The target is the UPF0303 protein EBL_c07310 from Enterobacteriaceae, a member of a protein family whose function is uncharacterized. The sequence used here may be only one domain of it.

Target sequence: MTPEQPTLEQQIALCDAQRQRTWLSHFDNHDAWALGNTLYQAAREAGYPMAIDITVNRVCLFSALLPGASGENIDWVRRKRNLVELLGISSWEAGLMLEQRQTTLEARYGVSCRDFAPYGGSYPLQLTGCGIIGTVTVSGAPQRDDHNLVVRTLWAAAGQPLSQWQPVPAR

The binder is a minibinder of 69 residues, and its helices and loops are the material to be improved.

Starting binder sequence: SEEEEDVALFRRLLPILEAFGEPSADDAIFLIKEYLRAQAGETRNPDNAPSAGVVMWAAEIALKRHAQQ

In silico complex, binder last:
Amino acid sequence: MTPEQPTLEQQIALCDAQRQRTWLSHFDNHDAWALGNTLYQAAREAGYPMAIDITVNRVCLFSALLPGASGENIDWVRRKRNLVELLGISSWEAGLMLEQRQTTLEARYGVSCRDFAPYGGSYPLQLTGCGIIGTVTVSGAPQRDDHNLVVRTLWAAAGQPLSQWQPVPAR
Amino acid sequence: SEEEEDVALFRRLLPILEAFGEPSADDAIFLIKEYLRAQAGETRNPDNAPSAGVVMWAAEIALKRHAQQ
């Protein structure tokens, strides 16, 4: 139990480093199916009652609910996705930034928390040469686990070695 | 505890903010409700909730805006 908890600034810098390592060289509908099934099996093995969404150019390419997930999880997916679409950073990083700046989504961006959610689980789908083309979003585990599941899966899809994977720390 | 004090405070603030009947209070109301649901174990994703500090900040903004009328 050390007082070595990283600062908010350090945690945000770690999120930026994750974004630099999670660019994909190719992403089509077959890739969305494969990524979605990888997420589904990981959530199933962990026992998460999870909703999963992969949306590209505002079109859903993959959607699934594990047993125990409900419309509440789908609504969380929508709100988390909306925030990533707005800011171009993960919904986890967005939450850290709001805490650091001691503000709200309404005060800073003029959007409602009814439609935007700054909690981990949504991540920009980044395509080399194009930029951000969509989002990968899950909801059903604790938000840190939602975030780390998505990012670890994209880390592997980007060809990054899993030996170098580091989850974001607890907040 | 500090958590119990925060819960008690937010329970008191909620009807006050609702009585404003103003769109500027809507996000604070929503955040308080999400915080209280998480503290009561009434959500599938209890840590998908704002921190007490964020909730307080939103409430302070709403109170200040109302007081300036």
């Amino acid at each position: 139990m050390t007082p070595e908890q990283p600062t908010l600034e350090q945690q945000i810098a770690l999120c930026d480093a994750q974004r630099q390592r999670t660019w994909l060289s190719h992403f089509d509908n077959h890739d969305a199916w494969a990524l979605g099934n990888t997420l589904y099996q990981a959530a199933r093995e962990a026992g998460y009652p999870m909703a999963i969404d992969i949306t590209v150019n505002r079109v859903c390419l993959f959607s699934a609910l594990l047993p125990g997930a409900s419309g509440e999880n789908i609504d969380w997916v929508r709100r988390k996705r909306n925030l990533v679409e707005l800011l171009g950073i993960s919904s986890w990083e967005a939450g850290l930034m709001l805490e650091q700046r001691q503000t709200t989504l309404e005060a800073r961006y003029g959007v409602s928390c009814r439609d935007f959610a700054p909690y981990g689980g949504s991540y920009p789908l980044q395509l080399t040469g194009c930029g951000i083309i969509g989002t990968v979003t899950v909801s059903g585990a604790p938000q840190r686990d939602d975030h780390n599941l998505v990012v670890r899966t994209l880390w592997a899809a980007a060809g990054q070695p899993l030996s170098q994977w580091q989850p974001v720390p607890a907040r | 505890s500090e958590e119990e004090e925060d819960v008690a405070l937010f329970r008191r603030l909620l009807p006050i903010l609702e009585a404003f009947g103003e769109p500027s209070a809507d996000d604070a109301i929503f955040l308080i409700k999400e915080y209280l649901r998480a503290q009561a174990g009434e959500t599938r994703n209890p840590d998908n909730a704002p921190s007490a500090g964020v909730v307080m900040w939103a409430a302070e903004i709403a109170l200040k805006r109302h007081a300036q009328q």

The site on the target is a mixed surface. Helices supply Glu72, Asn73, Trp76 and Lys80, then Glu99, Glu106 and Ala107. Loops supply Gln102 to Thr104, Val111 to Arg114, and Pro118 with Tyr119. Strand residue Ser139 leads into the small residues Gly140, Ala141 and Pro142, with Asp146 nearby. Acidic, basic, aromatic and small polar groups therefore sit close together. Structures and outcomes alike are computed: each effect on binding given below comes from a modelled interface score, never from an experiment. The starting design has no dependable predicted pose, so its own contacts can't be described. Each new design changes the incumbent, the best design at that point, and replaces it only if it is predicted to do better.

The first design combines N48G, in a loop, with W57R, in the third helix. Against the target, the pair makes for a better binder, by prediction, and becomes the incumbent. In the new model, the binder's Arg57 lies against the target's Gln102 and Thr103 and hydrogen-bonds to the backbone of Thr103, while Gly48 only grazes Trp76. A long, charged side chain probably suits this polar loop, but the two mutations arrive together and can't be credited separately.

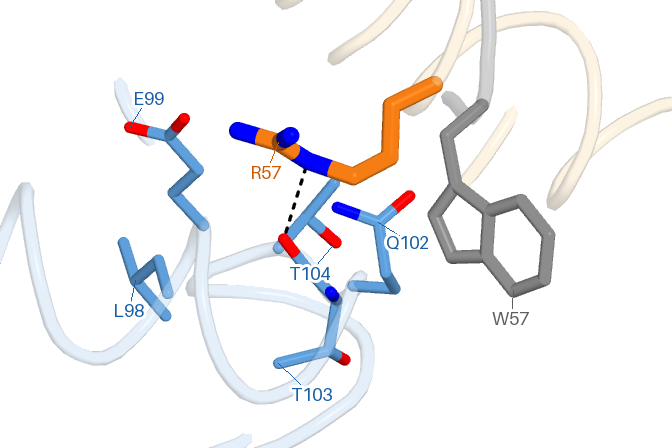
Close-up of W57R with target residues Leu98, Glu99, Gln102, Thr103 and Thr104; the old side chain is gray, the new one orange and the target's residues blue. Throughout, dashed lines are the polar contacts of just the one model drawn; the text follows the consensus of the predictions, so the two can differ.

The next design carries F30Q, in the second helix. Under the F30Q variant, interaction with the target is predicted to be disfavoured, and the incumbent stays. The binder's Phe30 rests against the target's Cys113 and Arg114; Gln30 has no placement that can be trusted. A likely reason is that a polar amide gives up the hydrophobic character of Phe.

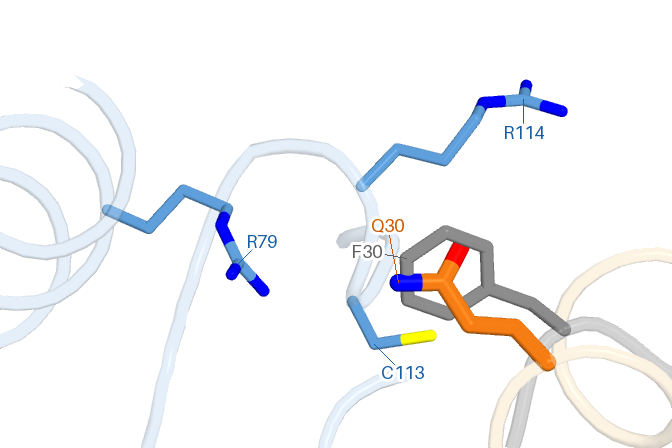
Close-up of F30Q with target residues Arg79, Cys113 and Arg114.

Now two loop mutations, R44H and D47E. Introduce them and what you get is a predicted decline in binding, so neither is kept. The binder's Asp47 pairs with Lys80, hydrogen-bonds to Ser139 and to the backbone of Gly140, and lies against Trp76 and Ser139, despite the like charge of Asp146 nearby. Glu47 keeps most of this but loses Trp76. Arg44's light touch on Glu72 also goes, as do Pro23's contact with Glu106 and Asn45's hydrogen bond to Ser139. The extra length of Glu may fit less well here, though R44H could share the blame.

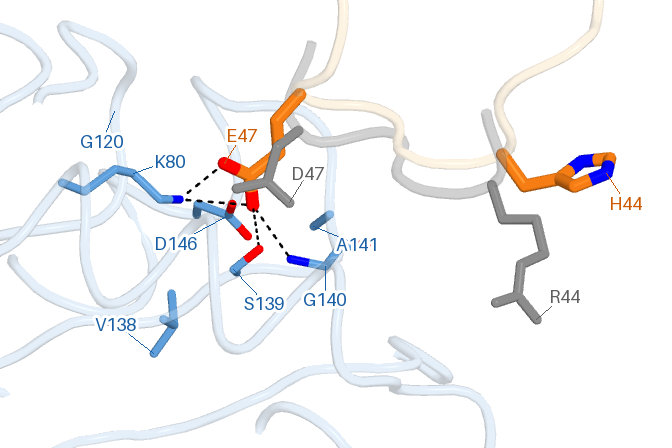
Close-up of D47E and R44H with target residues Lys80, Gly120, Val138, Ser139, Gly140, Ala141 and Asp146.

D26W, in the second helix, is paired with R65W, in the third. Once this variant is adopted, the binder is predicted to bind the target far more loosely, and the incumbent stands. The binder's Asp26 lightly touches Arg114, and its Arg65 forms a salt bridge with Glu106. Neither Trp has a reliable position. Trp can't replace the charge of Arg65, which probably matters beside an acidic partner, but the test doesn't separate the two sites.

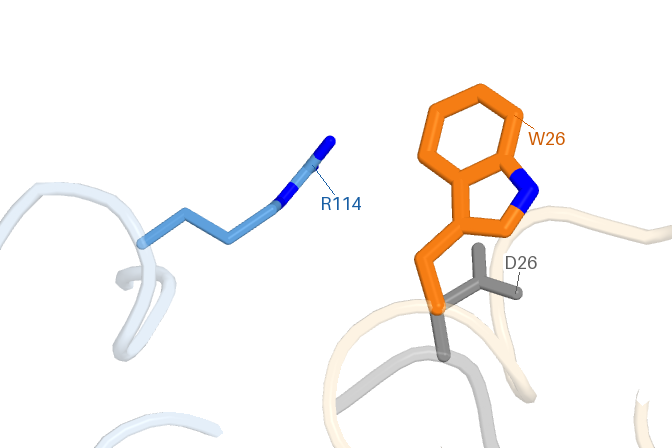
Close-up of D26W with target residue Arg114.

The following design joins D27Y, in the second helix, to the loop mutations P46M and D47Q. Provided all three are present, the binder's hold on the target is predicted to loosen greatly; the incumbent is unchanged. The binder's Asp27 hydrogen-bonds to Ser112 and to the backbone of Cys113, and touches Glu106 as well. Pro46 sits against Gly140, Ala141 and Pro142, next to Asp47 with its Lys80 pairing. None of the replacements is confidently placed. Gln47 has no charge to offer Lys80, a plausible part of the loss, but the shares can't be divided.

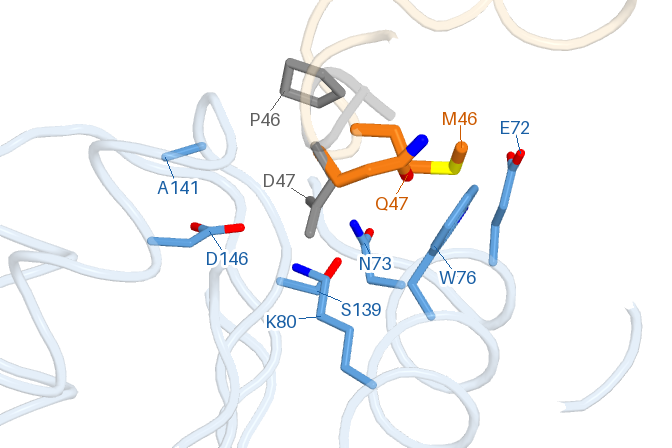
Close-up of D47Q and P46M with target residues Glu72, Asn73, Trp76, Lys80, Ser139, Ala141 and Asp146.

S24R and D27R both fall in the second helix. Against the target, this pair makes for a far worse binder, by prediction, and is set aside. Ser24 only brushes Glu106, whereas Asp27 holds Ser112 and the backbone of Cys113. Arg reverses the charge at position 27 and is much larger, so it probably can't stand in for Asp there. The model gives no trustworthy position for either Arg.

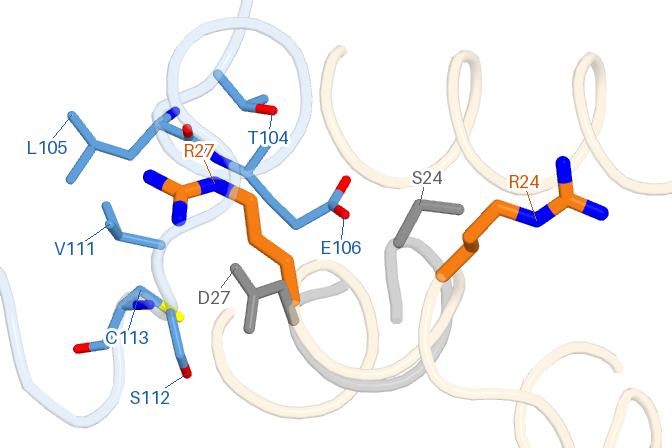
Close-up of D27R and S24R, with the variant laid onto the earlier design's pose and target residues Thr104, Leu105, Glu106, Val111, Ser112 and Cys113.

E4S alters the first helix. Under the E4S variant, interaction with the target is predicted to be disfavoured, and the incumbent remains. Neither Glu4 nor Ser4 has a lasting contact with the target. Pro23's contact with Glu106 disappears elsewhere, but the contacts don't explain how a change at position 4 would cause that.

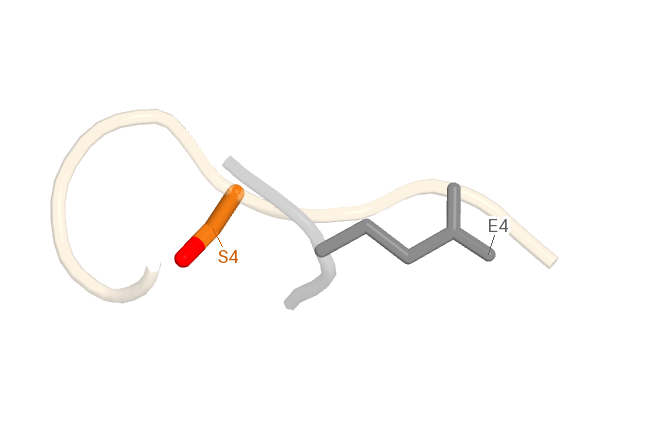
Close-up of E4S, where no target residue is close enough to be drawn.

F30L and E34R are both in the second helix. Introduce them together and what you get is a large predicted decline in binding, so the incumbent holds its place. The binder's Phe30 lies on Cys113 and Arg114, and its Glu34 forms a salt bridge with Arg79. Putting Arg at position 34 would set like charges near each other, a probable cost. Leu30 can't be judged from this pair, since neither new residue is dependably placed.

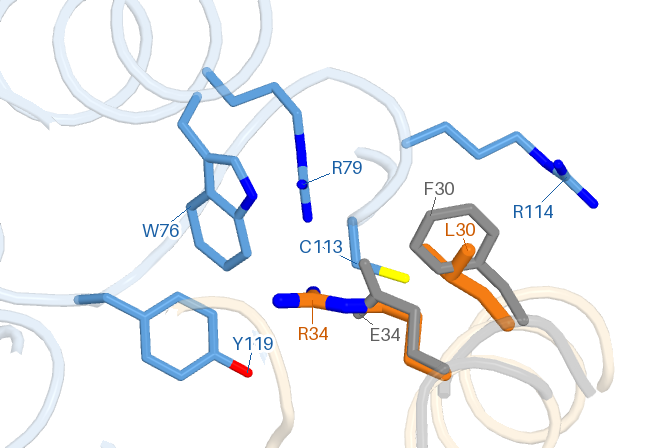
Close-up of F30L and E34R, with the variant laid onto the earlier design's pose and target residues Trp76, Arg79, Cys113, Arg114 and Tyr119.

Next come T43A and A49V, in a loop, with V54E, in the third helix. Once this variant is adopted, the binder is predicted to bind the target far more tightly, and all three mutations are carried forward. Val54 has no steady contact, while Glu54 hydrogen-bonds to the target's Tyr119 and lies against it. Ala43 gives up Thr43's hydrogen bond to Glu72, and position 49 grazes Tyr119 before and after. Contacts from Pro23 to Glu106 and from Asn45 to Ser139 are lost too. Glu54's new polar contact is a plausible source of the gain, but this design alone doesn't isolate it.

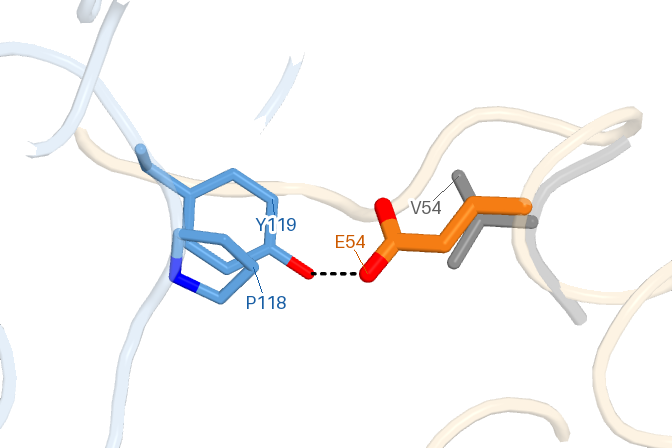
Close-up of V54E with target residues Pro118 and Tyr119.

Three mutations follow on the new incumbent: N45A in a loop, and E54Q and R65L in the third helix. Provided they are present, the binder's hold on the target is predicted to loosen greatly, so they are dropped. Asn45 now hydrogen-bonds to Glu72 and Asn73 and rests on Trp76; Ala45 merely skims them. Gln54 only brushes Tyr119, and Leu65 has no steady contact in place of the salt bridge to Glu106. Arg57's hydrogen bond and Ile61's contact with Ala107 vanish as well. A new salt bridge from Asp26 to Arg114 doesn't make up for this. Lost polarity and charge probably contribute, in unknown shares.

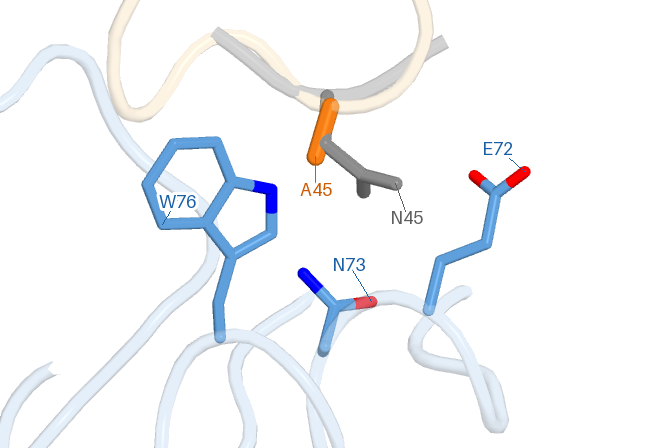
Close-up of N45A with target residues Glu72, Asn73 and Trp76.

R44H returns, this time with R57D. Against the target, the pair makes for a far worse binder, by prediction, and the incumbent stays. The binder's Arg57 lies along Glu99 and Gln102 and bonds to the backbone of Thr103; Asp57 just grazes Thr104. An acidic residue near Glu99 is probably unwelcome. Asp26 gains a salt bridge with Arg114, but Glu54 loses Tyr119 and Asp27 loses its bond to the backbone of Cys113.

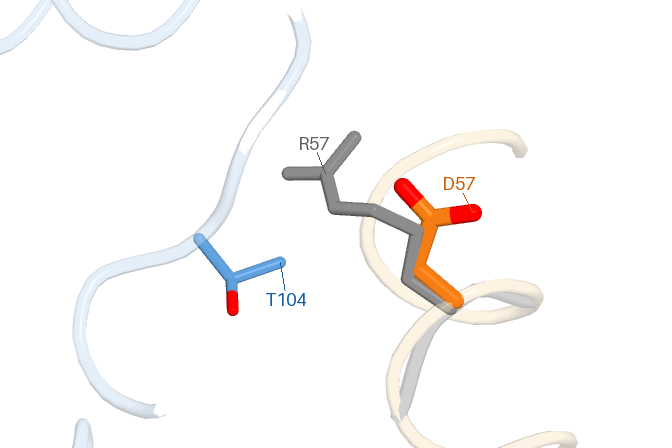
Close-up of R57D, with the old binder laid onto the new pose and target residue Thr104.

D47R is tested alone. Under the D47R variant, interaction with the target is predicted to be strongly disfavoured, and Asp47 is retained. Arg47 keeps none of Asp47's contacts with Trp76, Lys80, Ser139 or Gly140, and Pro46 also loses Gly140 and Ala141. Arg44 and Val49 gain contacts with Glu72 and Tyr119, without rescuing the result. Reversing the charge opposite Lys80 is the likely problem.

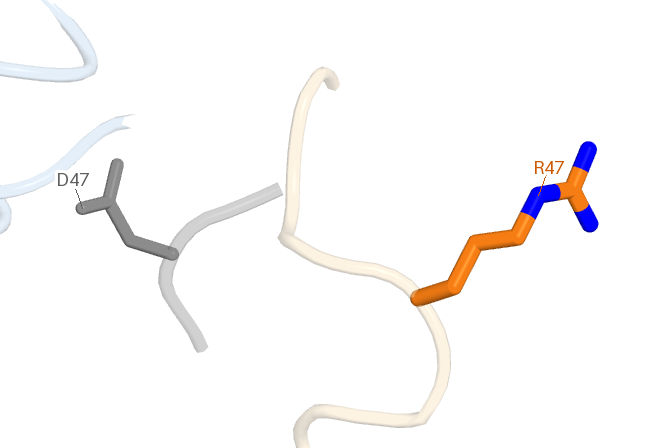
Close-up of D47R, with the old binder laid onto the new pose and no target residue close enough to be drawn.

L31M, in the second helix, G48S, in a loop, and R57K, in the third helix, come as a set. Introduce them and what you get is a large predicted decline in binding; none is kept. Leu31 sits against Cys113, Gly48 lightly touches Trp76 and Tyr119, and Arg57 holds the loop around Thr103. All three replacements lack a reliable position. Lys keeps the positive charge of Arg, so charge alone may not be enough at 57, but the mixture prevents a firm reading.

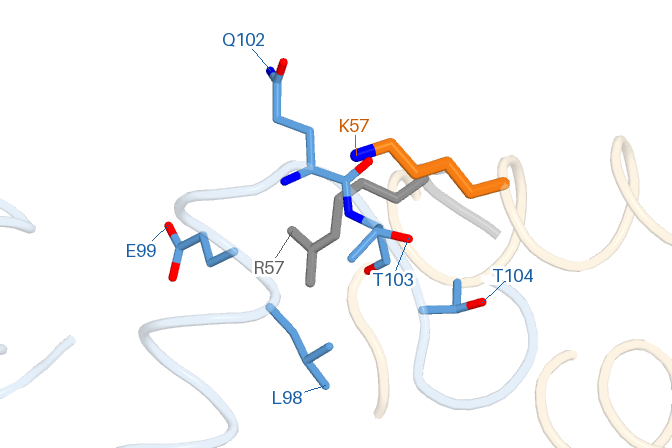
Close-up of R57K with target residues Leu98, Glu99, Gln102, Thr103 and Thr104.

E54D is a single, conservative change in the third helix. Once the E54D variant is adopted, the binder is predicted to bind the target more loosely, and Glu54 stays. Asp54 only skims Tyr119, losing the hydrogen bond, even though Asn45 gains one to Ser139. The charge is the same, so the shorter side chain is the probable reason.

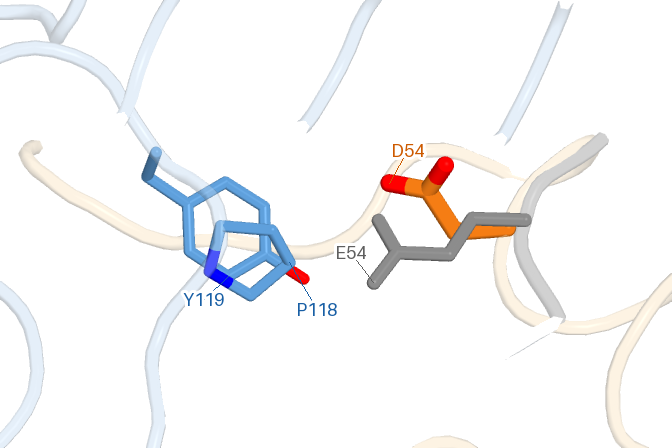
Close-up of E54D with target residues Pro118 and Tyr119.

D27E, in the second helix, is combined with R57K and R65F, in the third. Provided these are present, the binder's hold on the target is predicted to loosen greatly, and the incumbent is untouched. Asp27's bonds to Ser112 and the backbone of Cys113, Arg57's grip on Thr103 and Arg65's salt bridge with Glu106 are all put at risk at once, and no replacement is confidently placed. Phe65 certainly lacks the charge for Glu106; what D27E does by itself remains open.

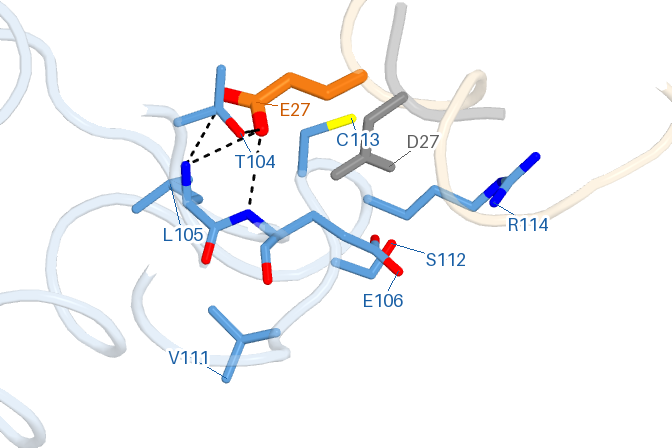
Close-up of D27E with target residues Thr104, Leu105, Glu106, Val111, Ser112, Cys113 and Arg114.

P46V, in a loop, is joined by A58G, in the third helix. Against the target, the two make for a worse binder, by prediction, so Pro46 and Ala58 remain. Val46 still rests on Ala141 and Pro142 but loses Gly140, while position 58 grazes Thr104 either way. The lost contact may matter, though the pair doesn't isolate it.

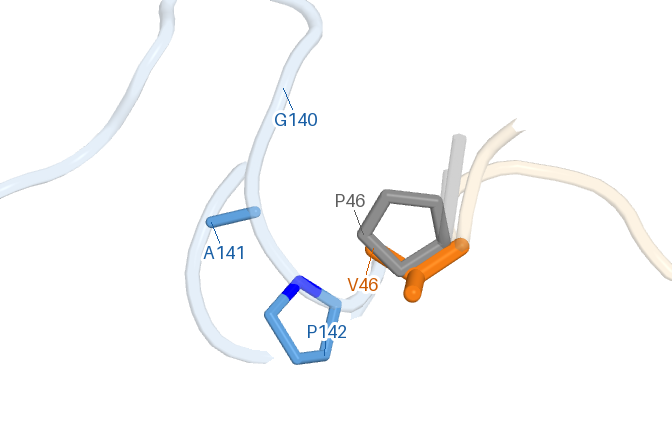
Close-up of P46V with target residues Gly140, Ala141 and Pro142.

L31H changes the second helix alone. Under the L31H variant, interaction with the target is predicted to be disfavoured, and Leu31 is kept. His31 still lies against Cys113, and Asp27 gains a contact with Glu106, but Glu54 loses Tyr119. A more polar ring is probably less suited to this spot than Leu; the contacts don't show why Glu54 is affected.

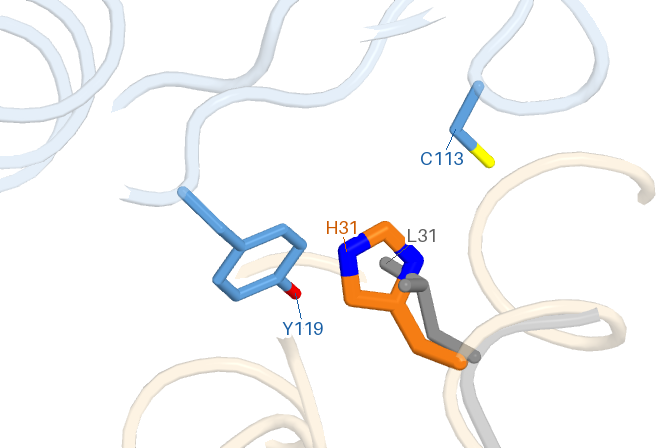
Close-up of L31H with target residues Cys113 and Tyr119.

F30I revisits the second helix. Introduce it and what you get is a predicted improvement in binding, and Ile30 enters the incumbent. Phe30 and Ile30 both rest on Cys113 and Arg114, so the contacts don't explain the gain. They do show that a smaller hydrophobic side chain can cover the same residues.

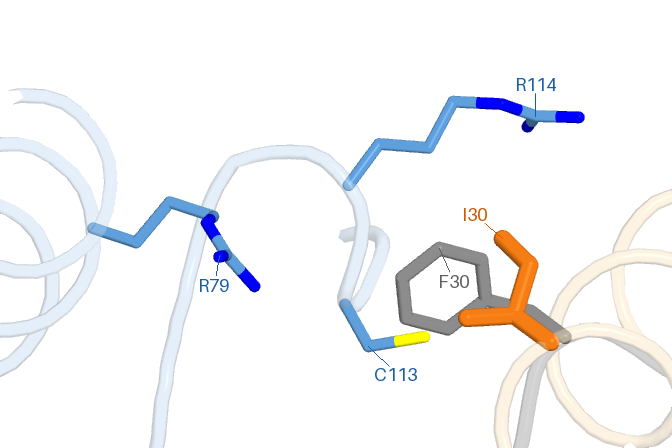
Close-up of F30I with target residues Arg79, Cys113 and Arg114.

E2S, in the first helix, goes with S24T, in the second. Once this variant is adopted, the binder is predicted to bind the target about as before, and the incumbent is kept. Position 2 has no steady contact in either form, and both Ser24 and Thr24 only brush Glu106, which fits the lack of change.

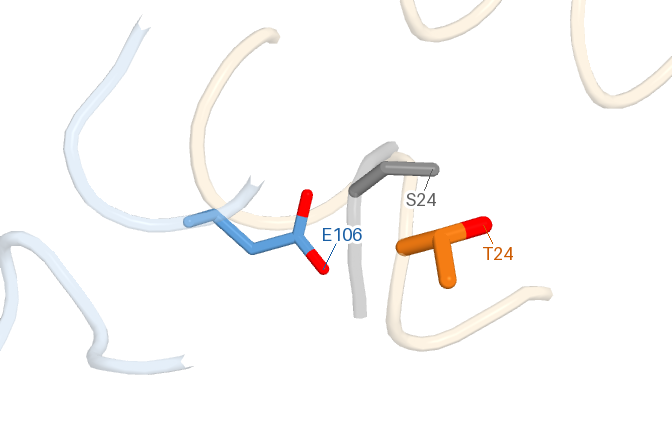
Close-up of S24T with target residue Glu106.

The best design overall is therefore the one completed by F30I. It carries N48G, W57R, T43A, A49V, V54E and F30I, has a confident modelled interface, and is predicted to bind far better than the starting design.

Final binder sequence: SEEEEDVALFRRLLPILEAFGEPSADDAIILIKEYLRAQAGEARNPDGVPSAGEVMRAAEIALKRHAQQ

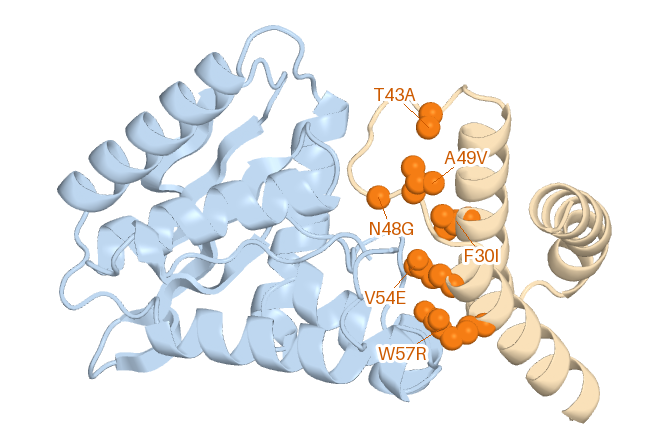
The whole final complex, with the target pale blue, the binder pale orange and the side chains that differ from the start shown as orange spheres.

What this target wants, as far as the predictions go, is a binder that matches its charges and polar loops precisely. They favor a short acid at position 47, facing Lys80, Ser139 and Gly140: Arg alone is strongly disfavoured there, and Glu and Gln also fare worse in combinations. They favor Asp at 27 for Ser112 and Cys113, although Tyr, Arg and Glu were tried only alongside other changes. At 54, Glu reaches Tyr119 better than Asp, and the uncharged Gln appears in a losing combination.

Arg suits 57, beside Gln102 and Thr103, and 65, beside Glu106. Replacements at both sites fail in every design that carries them, but never in isolation. Position 30 calls for a hydrophobic side chain against Cys113 and Arg114, with Ile preferred to Phe, Gln disfavoured and Leu unresolved. Leu at 31 is preferred to His. Pro46, against Gly140 to Pro142, and Asn45, near Trp76, look worth keeping, on less certain evidence. Ile61 rests on Thr103 and Ala107 but is never varied.

The things to avoid are reversing a charge that faces an opposite one, trading a paired Arg for a greasy side chain, and assuming that a similar residue of another length will do the same job.